Side-chain replacements in a minibinder against a WGR domain-containing protein

The starting design was a 71-residue minibinder of strands and helices, modelled with its third strand lying along a strand of the target, a WGR domain-containing protein from Alphaproteobacteria. All structures and binding outcomes described here were estimated by computation, and none was measured.

Target sequence, possibly a single domain of the protein: MKLDLRIWKWRSESRYYTIRLQQNLFNEWTLINSWGGLQNNLGNLAVQTFGHIEDAINEIEVIGRKRRRRGYNIL

Starting binder sequence: QPRIVDLTLDDAGRLTPESAAKLFSLPRTDGILRITFEGRTFEFAYLRSQPGRLAELASSPEFAERVRRAQ

The two are predicted to dock like this:
């Protein structure tokens, strides 16, 4: 079964941005954001925590709009 | 800068001694716990603002099941 229902990926010509939505070991909703260059370099990582999944979804939508404005395409 | 911490659970669902030792020296930044258990890899957000909670959970009998279910 495909298990990618909670991951969003964007790519431009040279960069990537990935968001994973999951509950952590304490059942808190978290976004795990990873981004960087498509070349084999150290990436960046950020984690955000939300009490309600709806707030996490809203944040993903905000981030997605910013990525599209910056020339990323969703995969 | 390493913000991924690799942990291994043994066949009984307990952290190996090496992995358990890592809980006392976790980075003081947010990051990812990458847990190997039953031939699978599980990734979880790790938040520095929750010191001690992870160690208590990892010592509990429910830890292995929590790892299985949280993905």
């Amino acid at each position: 079964m495909k298990l990618d229902l909670r991951i969003w990926k964007w790519r431009s010509e040279s960069r990537y941005y990935t968001i994973r939505l999951q509950q952590n070991l304490f059942n808190e909703w978290t976004l795990i954001n990873s981004w960087g260059g498509l070349q084999n370099n150290l990436g960046n990582l950020a984690v955000q925590t939300f009490g309600h999944i709806e707030d996490a979804i809203n944040e993903i939508e905000v981030i997605g709009r910013k990525r599209r404005r910056r020339g990323y395409n969703i995969l | 800068q390493p913000r991924i911490v690799d942990l291994t659970l043994d066949d009984a669902g307990r952290l190996t001694p090496e992995s358990a030792a890592k809980l006392f020296s976790l980075p003081r930044t947010d990051g990812i716990l990458r847990i190997t258990f039953e031939g699978r890899t599980f990734e979880f957000a790790y938040l520095r603002s929750q010191p001690g909670r992870l160690a208590e959970l990892a010592s509990s009998p429910e830890f292995a099941e929590r790892v299985r279910r949280a993905q």

From that third strand, binder Glu43 and Ala45 made backbone hydrogen bonds to target Gln22. Glu43 also formed a salt bridge with target Arg20, while Ala45 lay against target Thr30, Ile32 and Val47. Binder Phe44, Leu57 and Arg66 gathered around the target loop bearing Leu25 and Phe26, and binder Gln50 and Arg53 reached from the second helix to target Phe26 and Glu28. Binder Arg3, Asp30, Ile32 and Leu47 covered a strand surface formed by target Ile32, Leu45, Val47 and Thr49. Each candidate was made from the running best, initially this design, and compared with it.

1. Ala70Leu with Gln71Ala, at the binder's C-terminus, was predicted to be harmless, leaving binding about the same. The longer leucine reached target Leu25, whereas position 71 gave up a marginal contact with target Gln22 and binder Phe44 stopped resting on target Asn24. Gains and losses may have cancelled, and the starting design remained the running best.

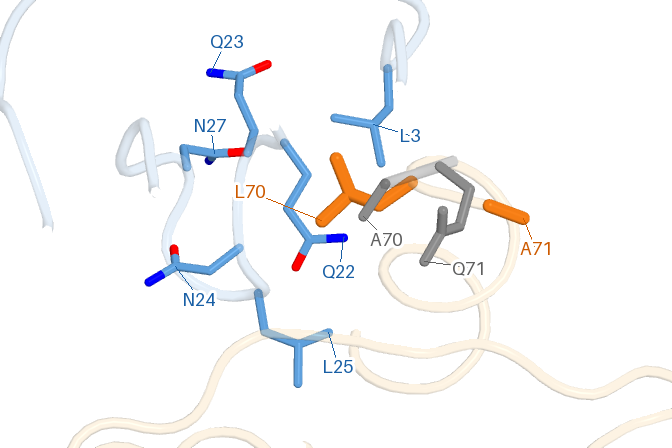
Ala70Leu and Gln71Ala near target Gln22, Asn24 and Leu25, with old side chains in gray, new ones in orange and target residues in blue. Here and below, any dashes link polar atoms that lie close in one sampled model; the text follows the consensus of the predictions, so the two can differ.

2. Arg53Asp, in the second helix, was predicted to diminish binding and was not kept. Arginine had lain against target Phe26 and paired with target Glu28; with aspartate, the binder could not be placed reliably. A short acidic side chain would probably cover less of the aromatic ring and repel the glutamate.

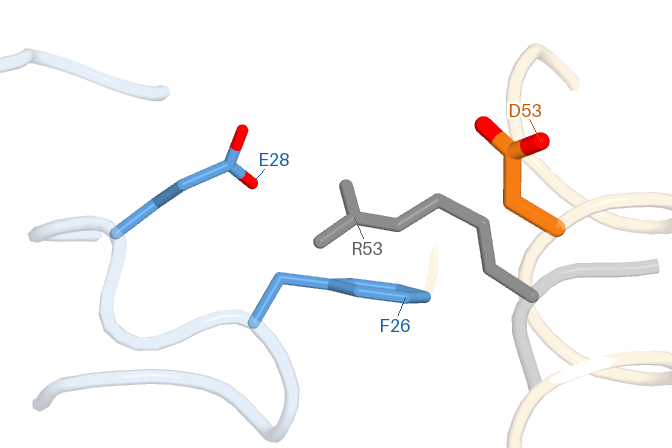
Arg53Asp beside target Phe26 and Glu28.

3. Phe42Arg in the third strand and Gly52Glu in the second helix were together predicted to be harmless. Neither position held a steady contact with the target before or after, which may explain why the new charges made little difference. The running best was unchanged.

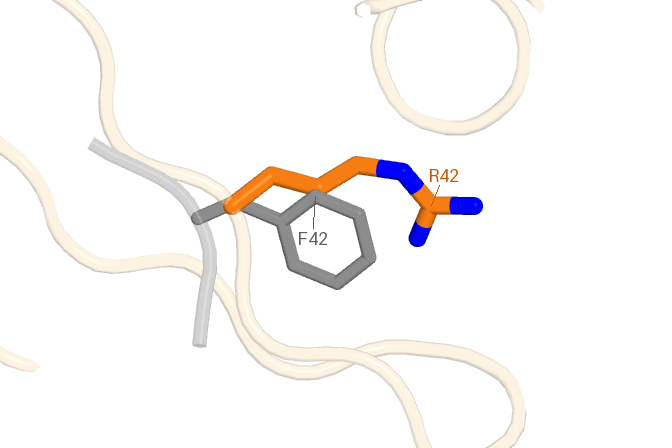
Phe42Arg, with no target residue near enough to be drawn.

4. Combining Phe44Met with Arg53Lys was predicted to be harmful, and the pair was dropped. The strand phenylalanine had rested on target Asn24 and Leu25, and the helix arginine had engaged target Phe26 and Glu28. The candidate had no dependable bound arrangement. Preserving hydrophobicity and charge was apparently insufficient, although either replacement could have been responsible.

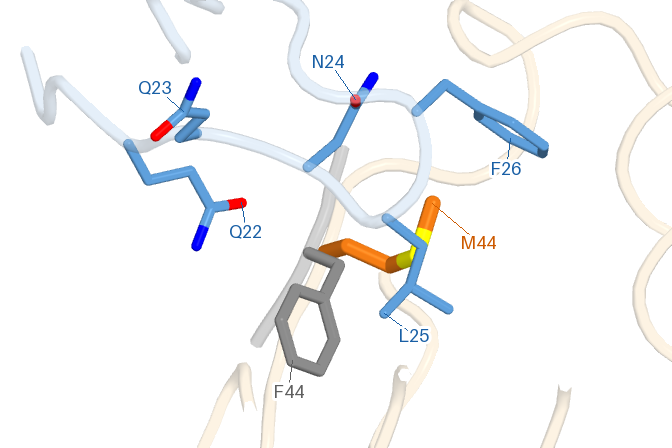
Phe44Met beside the target segment from Gln22 to Phe26.

5. Ala45Ile in the third strand, with Arg66Val in the third helix, was predicted to diminish binding greatly, and neither was retained. The binder's position became uncertain. Isoleucine may have crowded the space that alanine occupied against target Thr30, Ile32 and Val47, while a valine side chain could not reproduce arginine's hydrogen bond to the backbone of target Leu25.

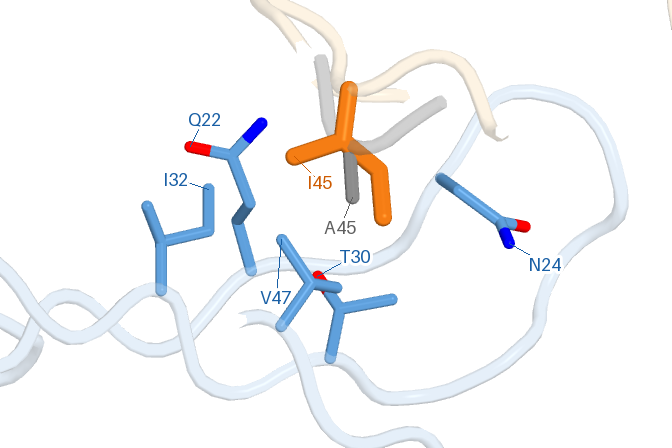
Ala45Ile among target Gln22, Thr30, Ile32 and Val47.

6. A candidate carrying Arg28Gly, Ile35Val, Leu47Asp and Gln50His was predicted to be very harmful and was discarded. Binder Arg28 and Ile35 had made little or no target contact, but Leu47, in a loop, had covered target Val47 and Thr49, and Gln50 had met target Phe26 and hydrogen-bonded to Glu28. Disturbing these interface positions was a plausible cause, though no trustworthy complex emerged to show it.

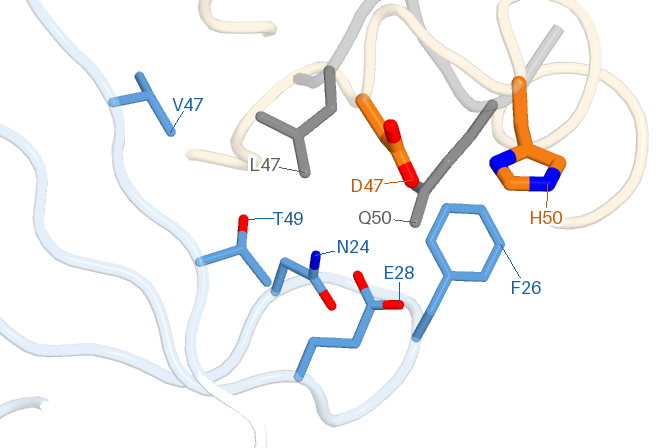
Leu47Asp and Gln50His, superimposed on the earlier pose, near target Phe26, Glu28, Val47 and Thr49.

7. Ile32Val with Leu54Lys was predicted to diminish binding sharply, so the running best stood. Binder Ile32, in the second strand, had touched the target's own Ile32, while binder Leu54, in the second helix, had grazed target Leu25 and Phe26. The candidate could not be positioned with confidence. Shortening one hydrophobic side chain, or introducing charge beside the hydrophobic target loop, might have accounted for the loss.

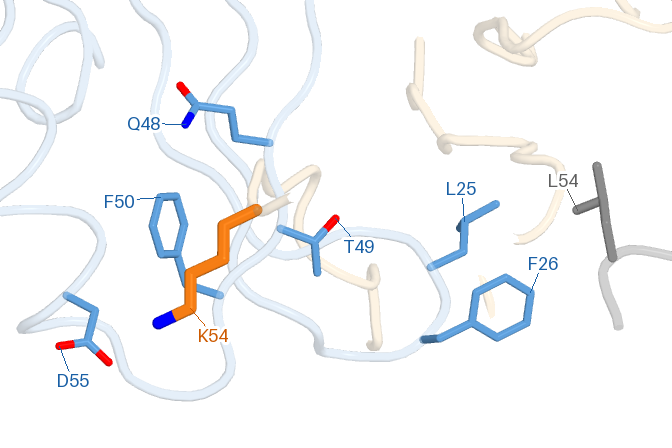
Leu54Lys, overlaid on the earlier pose, with target residues including Leu25 and Phe26.

8. Leu57Pro and Phe63Ala were jointly predicted to be harmful and were set aside. Binder Leu57 had lain against target Leu25 and Phe26, whereas Phe63, in the third helix, had only brushed Leu25. No reliable binding mode was found. Proline may have distorted the second helix, and removing the aromatic ring may have loosened the binder's own packing.

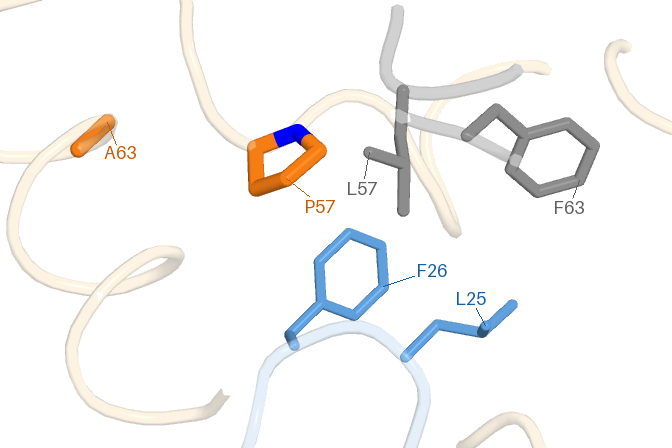
Leu57Pro and Phe63Ala, placed on the earlier pose, beside target Leu25 and Phe26.

9. Phe44Ile, alone in the third strand, was predicted to boost binding, and this candidate became the running best. Isoleucine preserved the packing against target Asn24 and Leu25. Elsewhere, binder Ala70 gained contact with target Asn24 and Gln71 made a backbone hydrogen bond to target Arg6, while binder Arg66 lost its packing against Leu25. A β-branched residue may have suited the strand while letting the C-terminus settle closer.

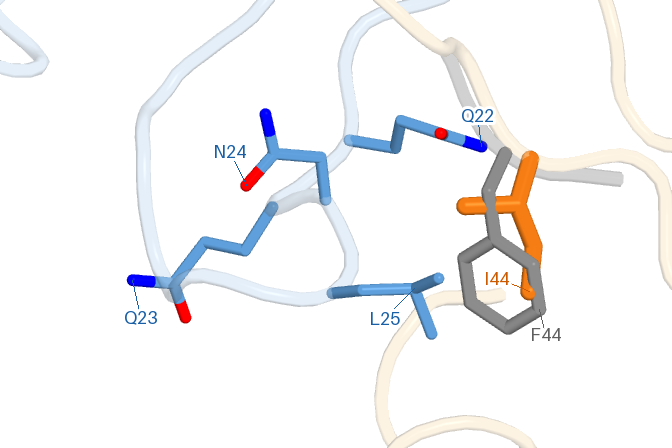
Phe44Ile beside target Gln22, Gln23, Asn24 and Leu25.

10. Arg53Trp was predicted to be strongly harmful and was not adopted. The binder no longer had a well-defined placement. Tryptophan could in principle lie against target Phe26, but could not form arginine's salt bridge with target Glu28. Together with the aspartate result, this suggested a preference for a long, positively charged side chain, although lysine had not sufficed when accompanied by Phe44Met.

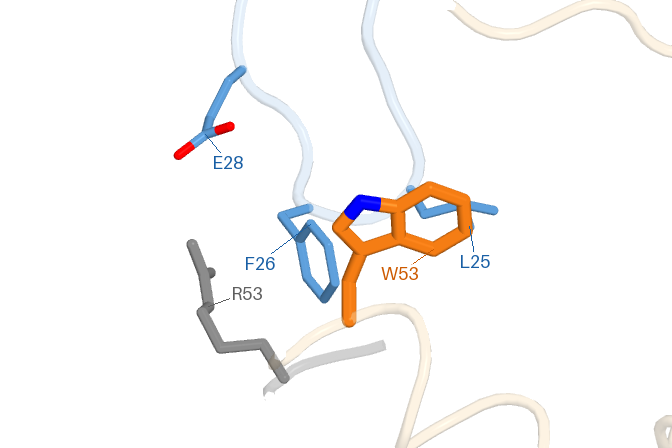
Arg53Trp, superimposed on the earlier pose, near target Leu25, Phe26 and Glu28.

11. Arg3His, Phe24Ala, Leu47Glu and the reversion Ile44Phe were together predicted to be helpful, and all were carried forward. Binder Glu47 kept leucine's packing against target Val47 and Thr49 and added hydrogen bonds to the backbone and side chain of Thr49. Glutamate may have had a reach that the earlier aspartate lacked. Position 3 still skimmed target Leu45, position 24 in the first helix had no steady contact, and Phe44 still met target Asn24 and Leu25. Binder Asp30 gained packing against target Ala46 and a hydrogen bond to the Val47 backbone, and binder Leu54 settled onto target Phe26. The recently gained C-terminal contacts disappeared, as did that between the Ile32 residues of the two chains. No single replacement could be credited.

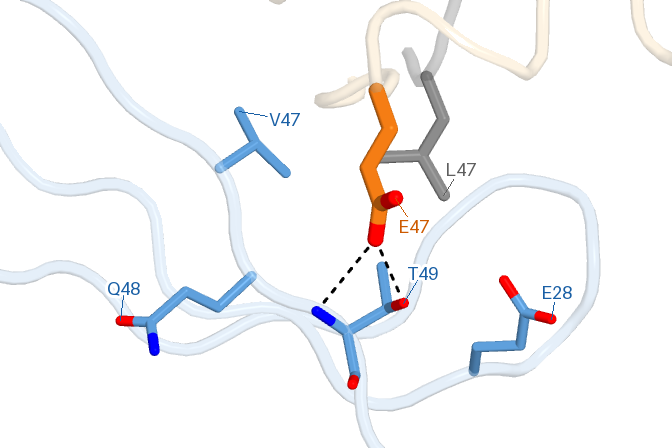
Leu47Glu near target Glu28, Val47, Gln48 and Thr49.

12. The set Asp30Ser, Gly31Tyr, Leu33Ala and Ala45Ser was predicted to diminish binding severely and went no further. Binder Asp30 had held target Ala46 and Val47, Ala45 had faced target Ile32 and Val47, and the second-strand Gly31 and Leu33 had made only glancing contacts. The new complex was too uncertain to interpret. A hydroxyl at position 45 may have suited the hydrophobic surface poorly, but disruption of the second strand or its preceding loop was also possible.

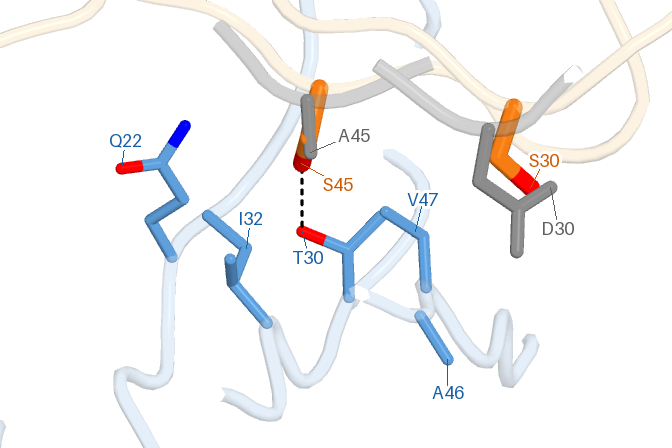
Ala45Ser and Asp30Ser with target Gln22, Thr30, Ile32, Ala46 and Val47.

13. Pro51Ile in the second helix and Glu65Ala in the third were predicted to boost binding, giving a new running best. Neither position contacted the target steadily in either form, and binder Leu57 lost its packing against target Leu25. The contacts therefore did not explain the gain, which might have arisen within the helices themselves.

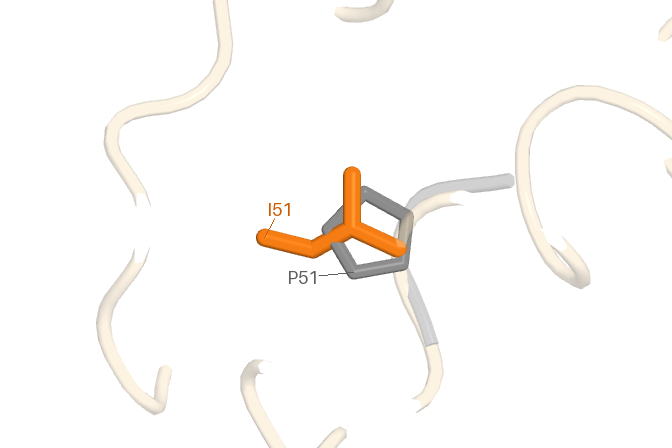
Pro51Ile, with no target residue within drawing distance.

14. The charge reversal Glu43Lys, in the third strand, was predicted to be harmful and was rejected. Lysine retained the backbone hydrogen bond to target Gln22 but lost the salt bridge with target Arg20, and binder Ala45 lost its own backbone bond to Gln22. Setting a positive charge beside arginine probably exchanged attraction for repulsion.

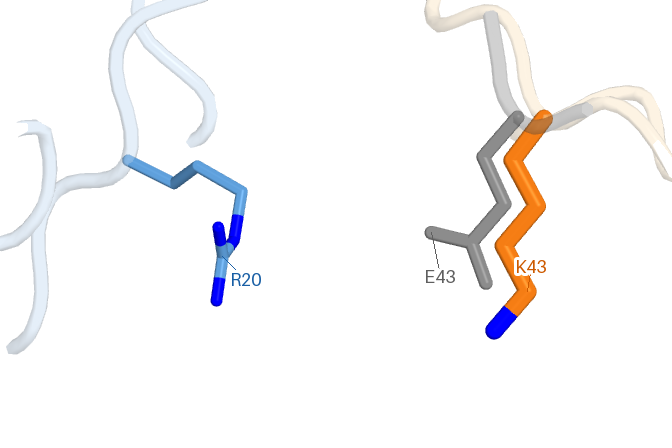
Glu43Lys beside target Arg20.

15. Together, Gln1Asn, His3Gln, Asp30Tyr and Arg69Gln were predicted to be very harmful, and none was kept. Position 1 lost a faint contact with target Gly43, position 69 gained one with target Asn27, and position 3 stayed against target Leu45. Binder Tyr30 still covered target Ala46 and Val47, but hydrogen-bonded to the backbone of Leu45 instead of Val47. Binder Glu47 lost its packing against Val47 and its bond to the target Thr49 backbone. The bulky tyrosine may have shifted this side of the interface, although it was not tested alone.

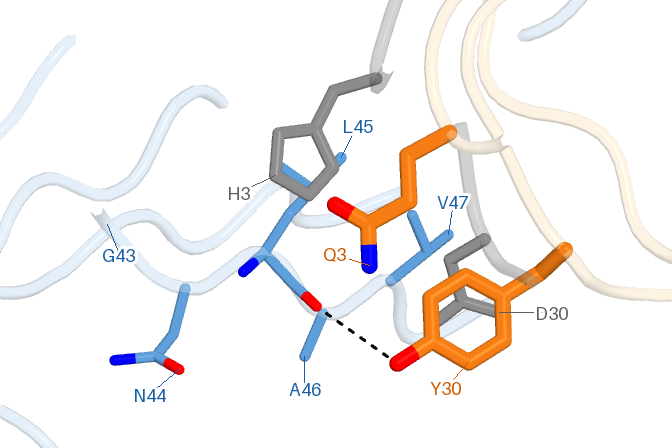
Asp30Tyr and His3Gln along the target segment from Gly43 to Val47.

16. Gly52Pro was predicted to be harmless but of no benefit, leaving the running best in place. Neither residue made a steady target contact, although binder Glu43 lost its backbone hydrogen bond to target Gln22. As with the earlier glutamate, this site early in the second helix appeared tolerant.

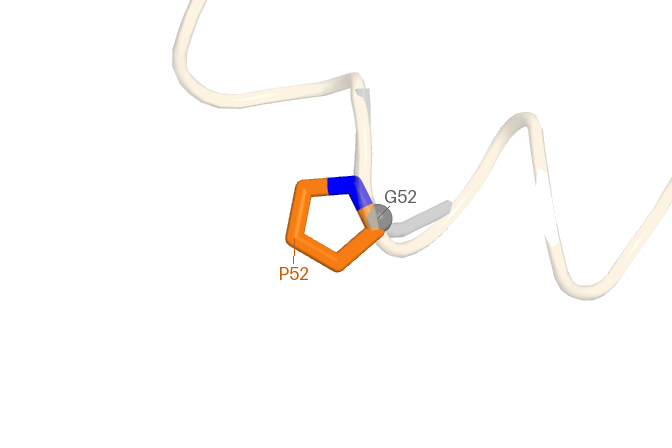
Gly52Pro, with no target residue close enough to appear.

17. Phe44Met paired with Phe63Ile was predicted to diminish binding greatly and was not carried forward. Methionine still lay against target Asn24 and Leu25, while position 63 lost its slight contact with Leu25. Binder Phe42, Leu57 and Val67 closed onto that leucine, but binder Asp30 and Gln50 lost their packing against target Ala46 and Phe26, respectively. Removing both aromatic rings may have rearranged the binder at the expense of the wider interface.

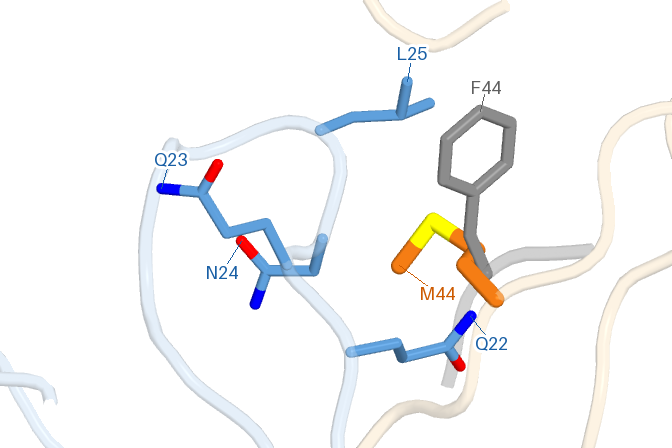
Phe44Met near target Gln22, Gln23, Asn24 and Leu25.

18. Ala55Ile in the second helix, with Ala70Gly near the C-terminus, was predicted to be helpful, and both were retained. Neither position had a steady target contact before or after, and binder Ala45 lost its backbone hydrogen bond to target Gln22. The contacts offered no explanation for the improvement.

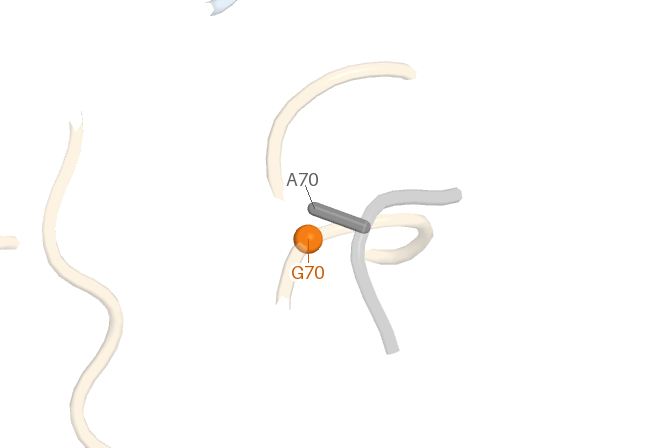
Ala70Gly, with no target residue near enough to be shown.

This last candidate was the best overall, with a confidently modelled interface and far better predicted binding than the starting design. It carried Arg3His, Phe24Ala, Leu47Glu, Pro51Ile, Ala55Ile, Glu65Ala and Ala70Gly.

Final binder sequence: QPHIVDLTLDDAGRLTPESAAKLASLPRTDGILRITFEGRTFEFAYERSQIGRLIELASSPEFAARVRRGQ

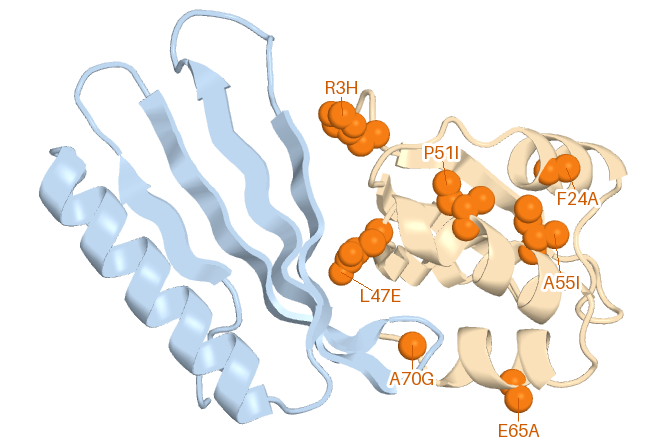
The whole final complex, with the target in pale blue, the binder in pale orange and side chains that differ from the start as orange spheres.

Overall, the predictions favored hydrophobic cover for the target's Leu25 and Phe26 loop, supplied by binder Phe44, Leu54 and Leu57, with complementary charges nearby. Single replacements gave the clearest support for an acid at binder position 43, facing target Arg20, and arginine at 53, facing target Phe26 and Glu28. Binder Gln50 and Arg66 added hydrogen bonds to target Glu28 and the Leu25 backbone, respectively. Position 44 accommodated phenylalanine or isoleucine, with isoleucine ahead in the only direct comparison.

Along the target strand from Leu45 to Thr49, the favored designs combined a small alanine at binder position 45 with Asp30 and Glu47, which both packed against the strand and hydrogen-bonded to its backbone. The predictions argued against charge reversal at binder positions 43 and 53, and against tryptophan at 53. Less certainly, because these replacements came in groups, they disfavored methionine at 44, a larger or polar residue at 45, serine or tyrosine at 30, aspartate at 47, lysine at 54 and proline at 57.